# A nanobody against a histidine kinase from Anaerovibrio lipolyticus

Target histidine kinase: MGLFENFKEFLDNNNYNYEVGPSDEDYNRIILTDEIRNVGRIAIYCRLDVEEKYILVDIYNIAKITSPLKRDELLRLINTLNGSTIFGKYIVTEDGDVILRYSMIDPDRLNYDHFMALLGALLTGLKEDHISKFMKLQWA

Starting nanobody, numbered sequentially: QVQLQESGGGLVQAGGSLRLSCAASGNLSIVSGYGWYRQAPGKEREFVAGILGVRTVYADSVKGRFTISRDNAKNTVYLQMNSLKPEDTAVYYCAALDASEDKKYWGQGTQVTVSS

Here is the predicted structure of the unmutated complex.
């Protein structure tokens, strides 16, 4: 059983809600959606390498800050948050979307419980600290 | 163009409670969220609370005592103020945020006076 099927089996066995996204020549895709109290809907996009070398995870719906006047302060905030974390890094797109990204290599040795525990820790930091900082910049 | 009208201000004894209301009208499709600011005599206007979707944020000085909420059906945002202190005395302003233009629309303000 390959990475994609093993990951789906893990999610099913632990009662996670997910959707299968479009596959292409490079990736199979799984999307988890979570509704977090006082945070709202968080979308977690997992790209599973078809050669089974890695999993890439992008977490969306964190913030959108489009003002050019706030871009420098946003980048400084992101750098500060990234410097204080061991895993997961924020990036901002050209359109002002803030994304939290992490990856795991060598998924044949992947401990799925550690993968989900890391995701949980990142979401906890997001909801308890990081979202408030992005929101305060929005209200500046 | 967005219009905001605050109400619910007044005189209250320390330890008391008030609920401020802010009715929004006009082109609300451009509004990303709502907030409350306050300005005491001789001081700069300061941020109190904001709501963007379901997300809320509070100034440290009011956290745990004040609650921002929204009724989308009435296009109204509220500020529930509990355990009021004389230091909360200020004119309270409602703001509507157009996040895409980084622009705020302001109400006229409502006076809150907390007596000792």
């Amino acid at each position: 059983m390959g990475l994609f099927e093993n990951f789906k089996e893990f999610l099913d066995n632990n009662n996670y809600n997910y959707e299968v996204g479009p596959s292409d020549e490079d990736y199979n895709r799984i999307i988890l959606t979570d509704e977090i109290r006082n945070v709202g809907r968080i979308a977690i996009y997992c790209r599973l390498d078809v050669e089974e070398k890695y999993i890439l995870v992008d977490i969306y719906n964190i913030a959108k800050i489009t003002s050019p006047l706030k871009r420098d302060e946003l980048l400084r905030l992101i750098n500060t948050l990234n410097g204080s974390t061991i895993f997961g890094k924020y990036i901002v797109t050209e359109d002002g979307d803030v994304i939290l990204r992490y990856s795991m290599i060598d998924p044949d040795r992947l401990n799925y419980d550690h993968f989900m525990a890391l995701l949980g820790a990142l979401l906890t930091g997001l909801k308890e600290d990081h979202i408030s900082k992005f929101m305060k910049l929005q209200w500046a | 163009q967005v219009q905001l009208q605050e109400s619910g201000g007044g005189l209250v004894q320390a330890g008391g409670s008030l609920r401020l209301s802010c009715a929004a009208s006009g082109n609300l499709s451009i509004v990303s969220g709502y907030g409350w600011y306050r300005q005491a005599p001789g001081k700069e206007r300061e941020f109190v609370a904001g709501i963007l979707g379901v997300r809320t944020v509070y100034a440290d000085s009011v956290k745990g005592r004040f609650t921002i909420s929204r009724d989308n059906a009435k296009n109204t945002v509220y500020l529930q103020m509990n355990s009021l202190k004389p230091e909360d005395t200020a004119v309270y302003y409602c703001a509507a945020l157009d996040a895409s233009e980084d622009k705020k629309y302001w109400g006229q303000g409502t006076q809150v006076t907390v007596s000792s």

All structures and effects on binding are computed rather than measured, and may be mistaken.

## The loops of the starting interface

Round 1 makes Y34N+R55S. The binder's Tyr34, in CDR1, grazes target Trp139, while its Arg55, in CDR2, hydrogen-bonds to the target backbone at Val39, Asn61 and Ile62 and lies against Val39, Ile131 and Met135. The modelled interaction gets much weaker, and no reliable complex emerges. Serine probably cannot span arginine's contacts, though either substitution may be responsible.

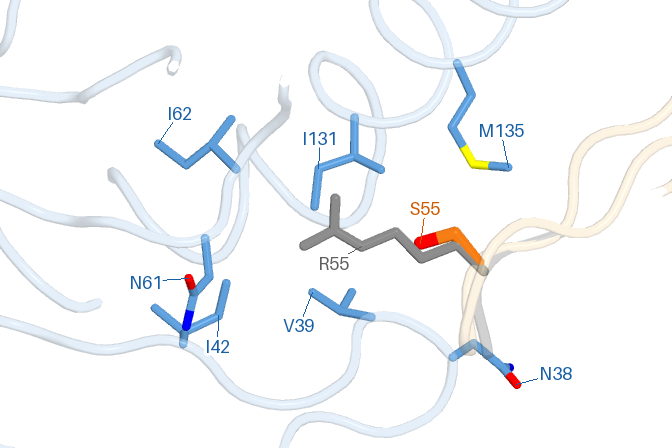
R55S laid onto the earlier pose, with the old side chain gray, the new one orange and target residues, including Val39, Asn61 and Ile62, blue. Only one of the repeated predictions is pictured each time, with dashes for its possible hydrogen bonds; the discussion ignores those that don't recur across predictions.

Round 2 tries V54E+V57I in CDR2, where Val54 rests on target Val39, and Val57 on target Met135 and Lys136. The variant is a poorer predicted binder, with uncertain placement. Charge beside a nonpolar residue, or extra bulk against the target helix, could be the cause.

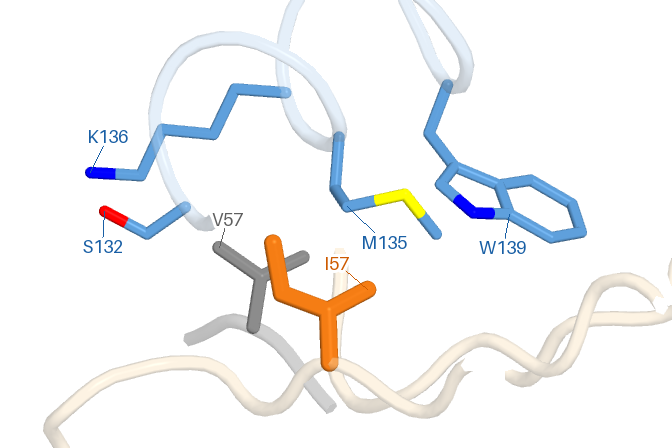
V57I with target Ser132, Met135, Lys136 and Trp139.

Round 3 alters CDR3 with A99Y+D102S. Binder Ala99 brushes target Thr66 and Gln138; binder Asp102 hydrogen-bonds to target Ser67 and forms a salt bridge with Lys70. The calculation strongly disfavors the pair and settles on no clear arrangement. Serine cannot keep the salt bridge, and tyrosine may be hard to accommodate.

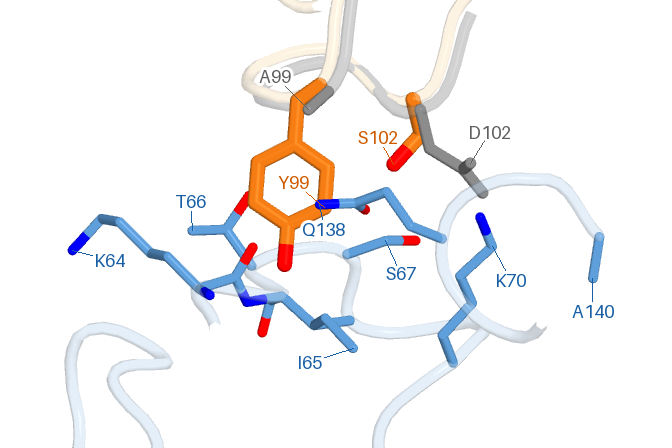
A99Y+D102S laid onto the earlier pose, near target Thr66, Ser67, Lys70 and Gln138.

In round 4, Y34G+G50N replaces CDR1 and CDR2 residues that only skim target Trp139. It is predicted to be very harmful, leaving the pose unresolved. Such faint contacts do not explain the loss, but Tyr34 might support the binder's own structure.

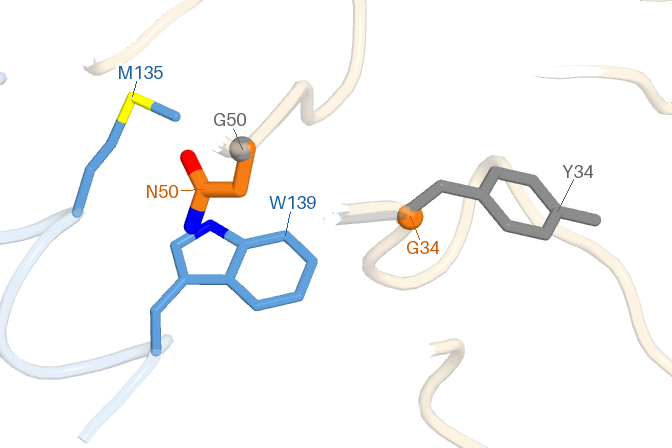
Y34G+G50N superimposed on the earlier pose, beside target Met135 and Trp139.

Round 5 brings G33D+A99S. Binder Gly33, in CDR1, lightly touches target Trp139, as binder Ala99 does target Thr66 and Gln138. The result is a far poorer predicted binder without a dependable pose. The contacts offer little explanation; replacing a glycine may strain the loop.

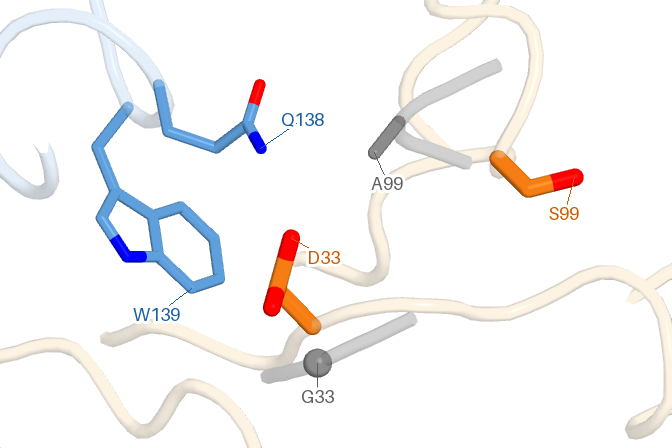
G33D+A99S laid onto the earlier pose, near target Gln138 and Trp139.

## Around target Trp139

Round 6 applies L52I+K104R, still to the starting design. In the binder, CDR2's Leu52 grazes target Met135 and Gln138, and CDR3's Lys104 hydrogen-bonds to the backbone of target Ala140. The modelled interaction gets stronger, making this the best design so far.

Binder Ile52 now sits against target Met135 and Trp139, and Arg104 bonds to the target backbone at both Trp139 and Ala140. The binder's framework Tyr37 also gains packing against that tryptophan. Isoleucine's branching may fit the nonpolar patch better, and arginine offers more hydrogen-bond donors than lysine, but their contributions cannot be separated.

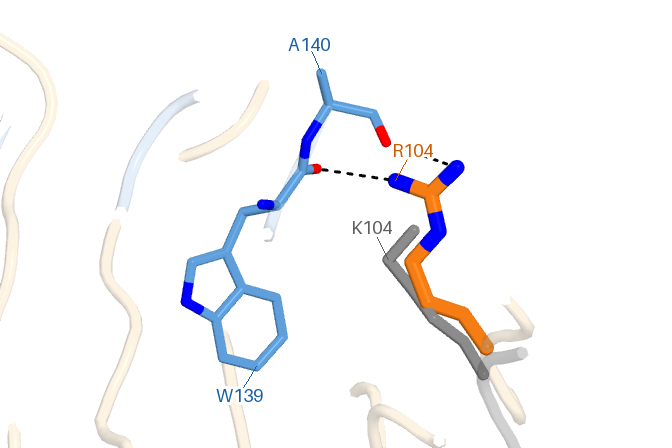
K104R with target Trp139 and Ala140.

Round 7 adds G50V+S100P. Binder Gly50 has only marginal contact with target Met135 and Trp139, and Ser100, in CDR3, with target Thr66. The calculation favors the pair, and both are carried forward.

The pose shifts: Val50 meets target Trp139, and Pro100 brushes target Lys64. Binder Val54 and Arg55 lose their hold on target Val39, Arg55 takes up target Asn38 and Lys127, and framework Phe47 reaches target Ala140. Valine plausibly fills space beside the indole ring, while proline may stiffen CDR3.

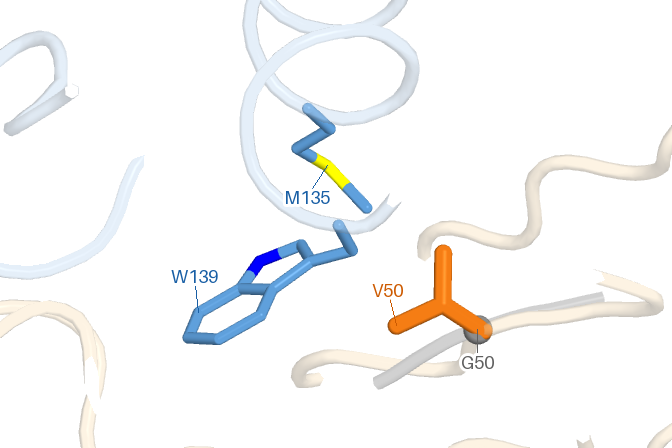
G50V with target Met135 and Trp139.

## CDR2 and CDR3 on either side

Round 8 makes R55W+A99I. Binder Arg55 now bonds to the target backbone at Asn38 and Lys127 and also lies along Ile131 and Met135. The backbone of binder Ala99 bonds to target Gln138. The modelled interaction becomes far weaker, with no trustworthy geometry. A rigid indole probably cannot reproduce arginine's hydrogen bonds, and isoleucine may disturb CDR3.

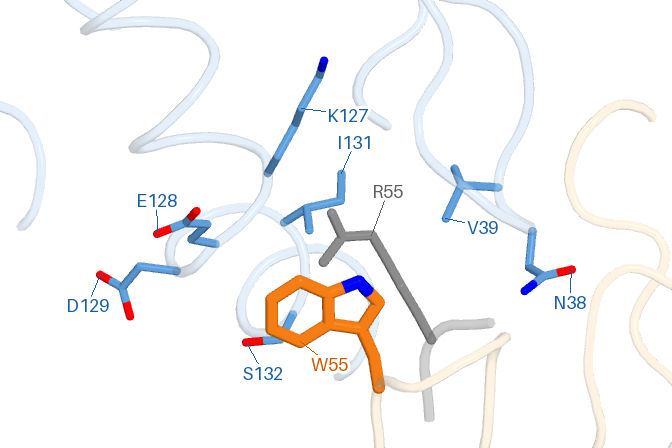
R55W among target residues including Asn38, Val39, Lys127 and Ile131.

Round 9 tests V54E+R104I. Binder Val54 skims target Asn38. Binder Arg104 rests on target Trp139 and bonds to its backbone, close to the like charge of target Lys70. The pair is predicted to be harmful.

Glu54 contacts target Arg37, and Ile104 still touches target Trp139 but loses the hydrogen bond. Binder Phe47 and Val57 lose packing against target Trp139 and Ser132, respectively. These losses may outweigh any relief of charge repulsion.

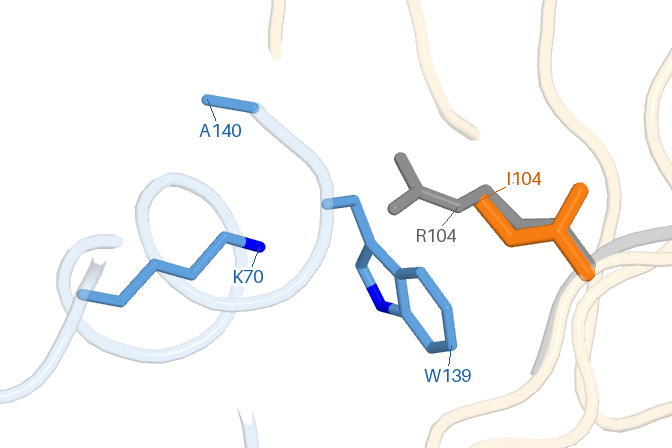
R104I with target Lys70, Trp139 and Ala140.

## Along CDR3

In round 10, L97M+P100K replaces binder Leu97, which leans on target Trp139, and Pro100, which grazes target Lys64. This gives a poorer predicted binder. The new residues keep those contacts, and binder Ala99 gains packing against the tryptophan, so contacts do not explain the decline. Greater flexibility is a possible cost.

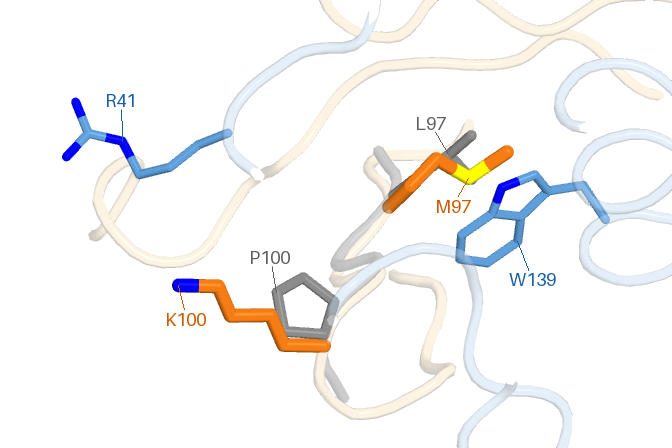
L97M+P100K with target Arg41 and Trp139.

Round 11, L97V+D98T, changes the same leucine and its neighbor Asp98, which only just reaches target Trp139. The variant is heavily disfavored by the calculation and cannot be placed reliably. Valine may be too short to cover the ring, and threonine removes a charge the loop may need.

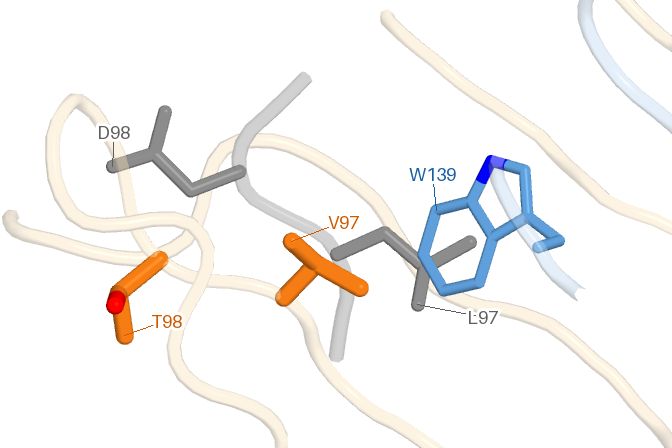
L97V+D98T beside target Trp139.

Round 12 combines D98S+D102I. Binder Asp98 sits at the edge of target Trp139, while binder Asp102 now contacts target Lys64 and hydrogen-bonds to Thr66 and Gln138. The modelled interaction weakens sharply, and the pose becomes uncertain. Isoleucine's side chain cannot form hydrogen bonds, and losing either negative charge could matter.

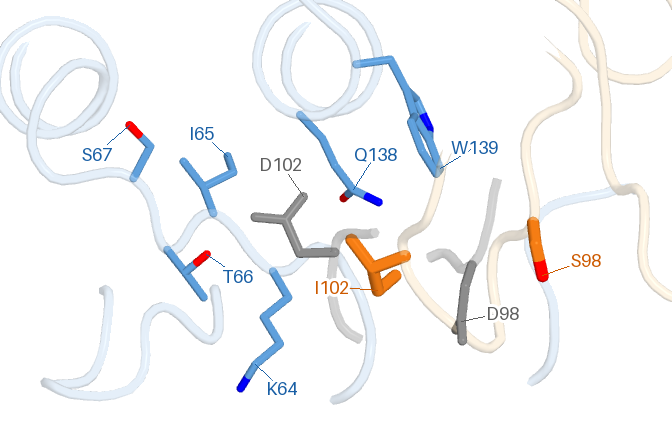
D98S+D102I near target Lys64, Thr66, Gln138 and Trp139.

Round 13 tries L97S+D102W, replacing the leucine against target Trp139 and the aspartate bonded to target Thr66 and Gln138. It is predicted to be very harmful, and no convincing complex forms. Both sites appear mismatched, with a small polar group facing a ring and a bulky ring facing polar groups.

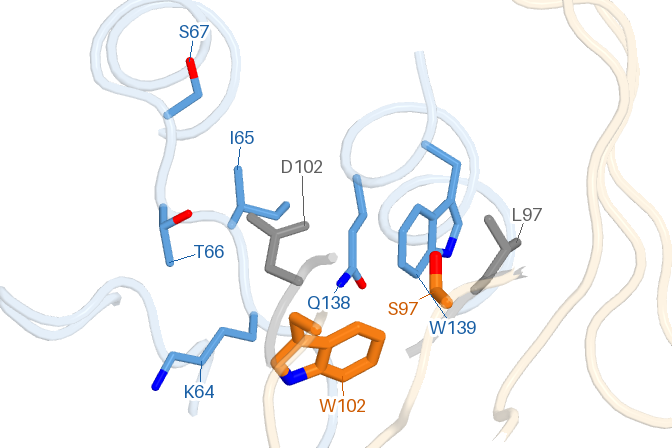
L97S+D102W laid onto the earlier pose, near target Thr66, Gln138 and Trp139.

Round 14 makes V50H+D102S, changing that aspartate and the binder valine that meets target Trp139. A much poorer predicted binder results, with no well-defined pose. Serine may be too short for aspartate's partners, and histidine too large or polar beside the indole.

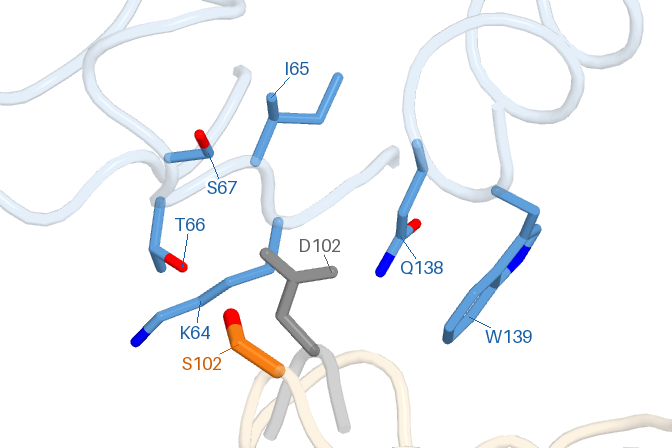
D102S superimposed on the earlier pose, near target Lys64, Thr66 and Gln138.

## The target helix and its margins

Round 15 introduces R55G+P100H. Binder Arg55 spans target Asn38, Lys127, Ile131 and Met135, while Pro100 brushes target Lys64. The calculation disfavors the change. Gly55 only grazes target Asn38 and Met135, His100 stays marginal, and binder Phe47 loses its packing against target Trp139. The missing arginine contacts are a likely cause.

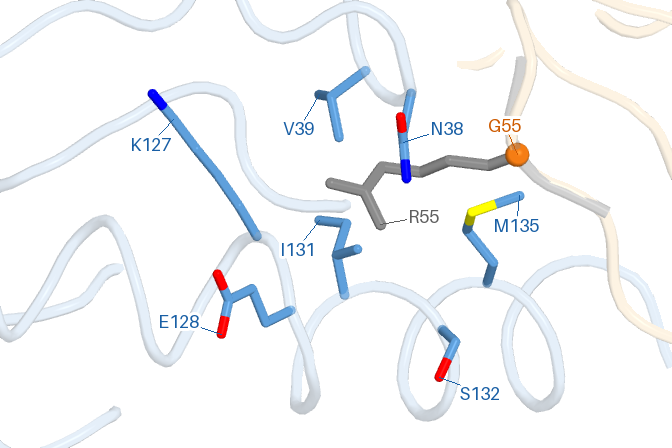
R55G near target Asn38, Lys127, Ile131 and Met135.

Round 16 makes V57A+D98E. Binder Val57 lies against target Ser132, Met135 and Lys136, and Asp98 skims target Trp139. The pair is predicted to be helpful, and the variant replaces that of round 7 as the best design so far.

Ala57 keeps target Ser132 and Met135, while Glu98 remains peripheral. Binder Phe47 trades target Trp139 for Lys136. Binder Val54 and Arg55 regain target Val39, with Arg55 giving up packing against target Asn38 and its bond to Lys127. A smaller residue at position 57 may let CDR2 settle against the helix, consistent with isoleucine's showing in round 2, though glutamate could also contribute.

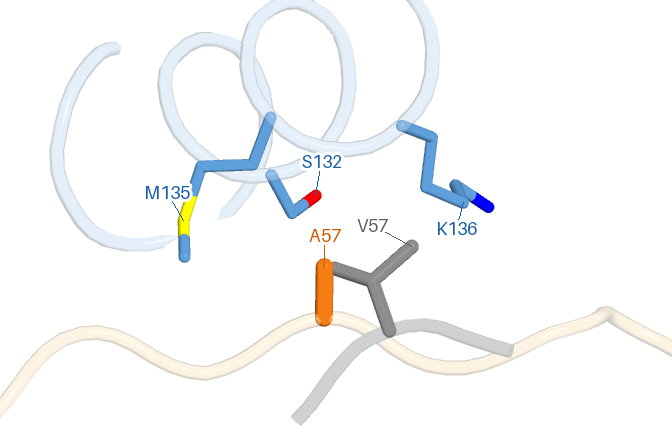
V57A with target Ser132, Met135 and Lys136.

Round 17 tests A99G+D102I. Binder Ala99 lightly touches target Gln138 and Trp139. Binder Asp102 now presses against both, hydrogen-bonds to the glutamine and forms a salt bridge with target Lys70. The modelled interaction gets much weaker, leaving no credible pose. Losing the carboxylate is a likely reason, and glycine may also loosen the loop.

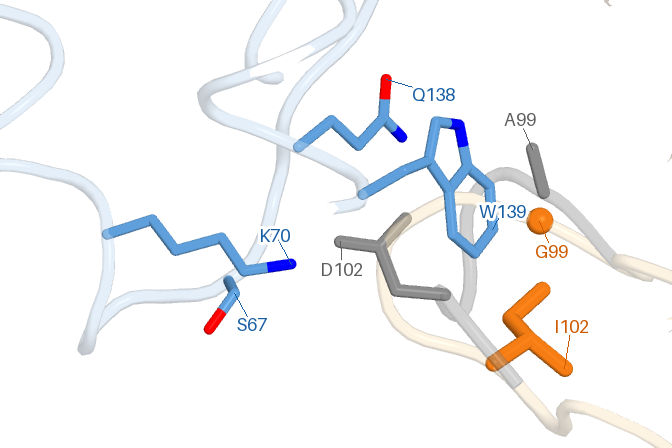
A99G+D102I laid onto the earlier pose, with target Ser67, Lys70, Gln138 and Trp139.

## The interface as a whole

The best design overall comes from round 16 and carries G50V+L52I+V57A+D98E+S100P+K104R. It is a far better predicted binder than the start, and its interface is modelled with confidence.

Its sequence: QVQLQESGGGLVQAGGSLRLSCAASGNLSIVSGYGWYRQAPGKEREFVAVIIGVRTAYADSVKGRFTISRDNAKNTVYLQMNSLKPEDTAVYYCAALEAPEDKRYWGQGTQVTVSS

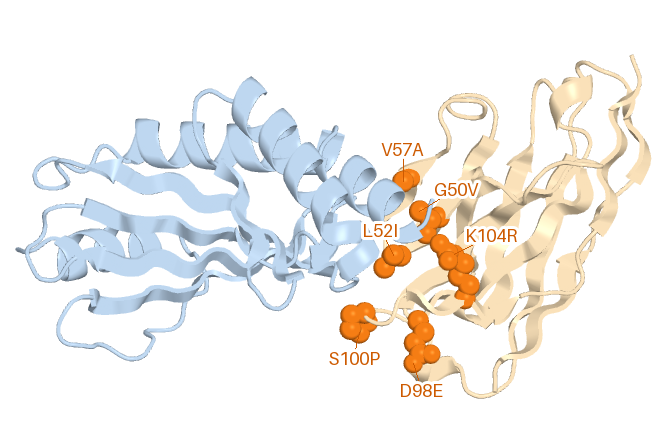
The final complex, with the target pale blue, the binder pale orange and side chains that differ from the start as orange spheres.

The predictions favor a binder that surrounds target Trp139 with aliphatic side chains: Val50, Ile52 and Leu97, the first two also covering target Met135. They also favor hydrogen-bond donors that reach the target backbone. Binder Tyr37 and Arg104 do so at target Trp139, and binder Arg55 at target Val39, Asn61 and Ile62.

Charges pair around this core, binder Asp102 with target Lys70 and framework Asp60 with target Lys136. The preferred binder also has a small residue at position 57, a nonpolar one at 54, an acidic one at 98 and proline at 100.

The calculation disfavors variants that replace binder Arg55, Leu97 or Asp102, put a polar residue at position 50 or glutamate at 54, or remove the donor at 104. Variants that alter binder Gly33, Tyr34 or Ala99 also fare poorly, despite the sparse contacts of those residues. Because every substitution comes paired with another, each preference at a single position remains an inference.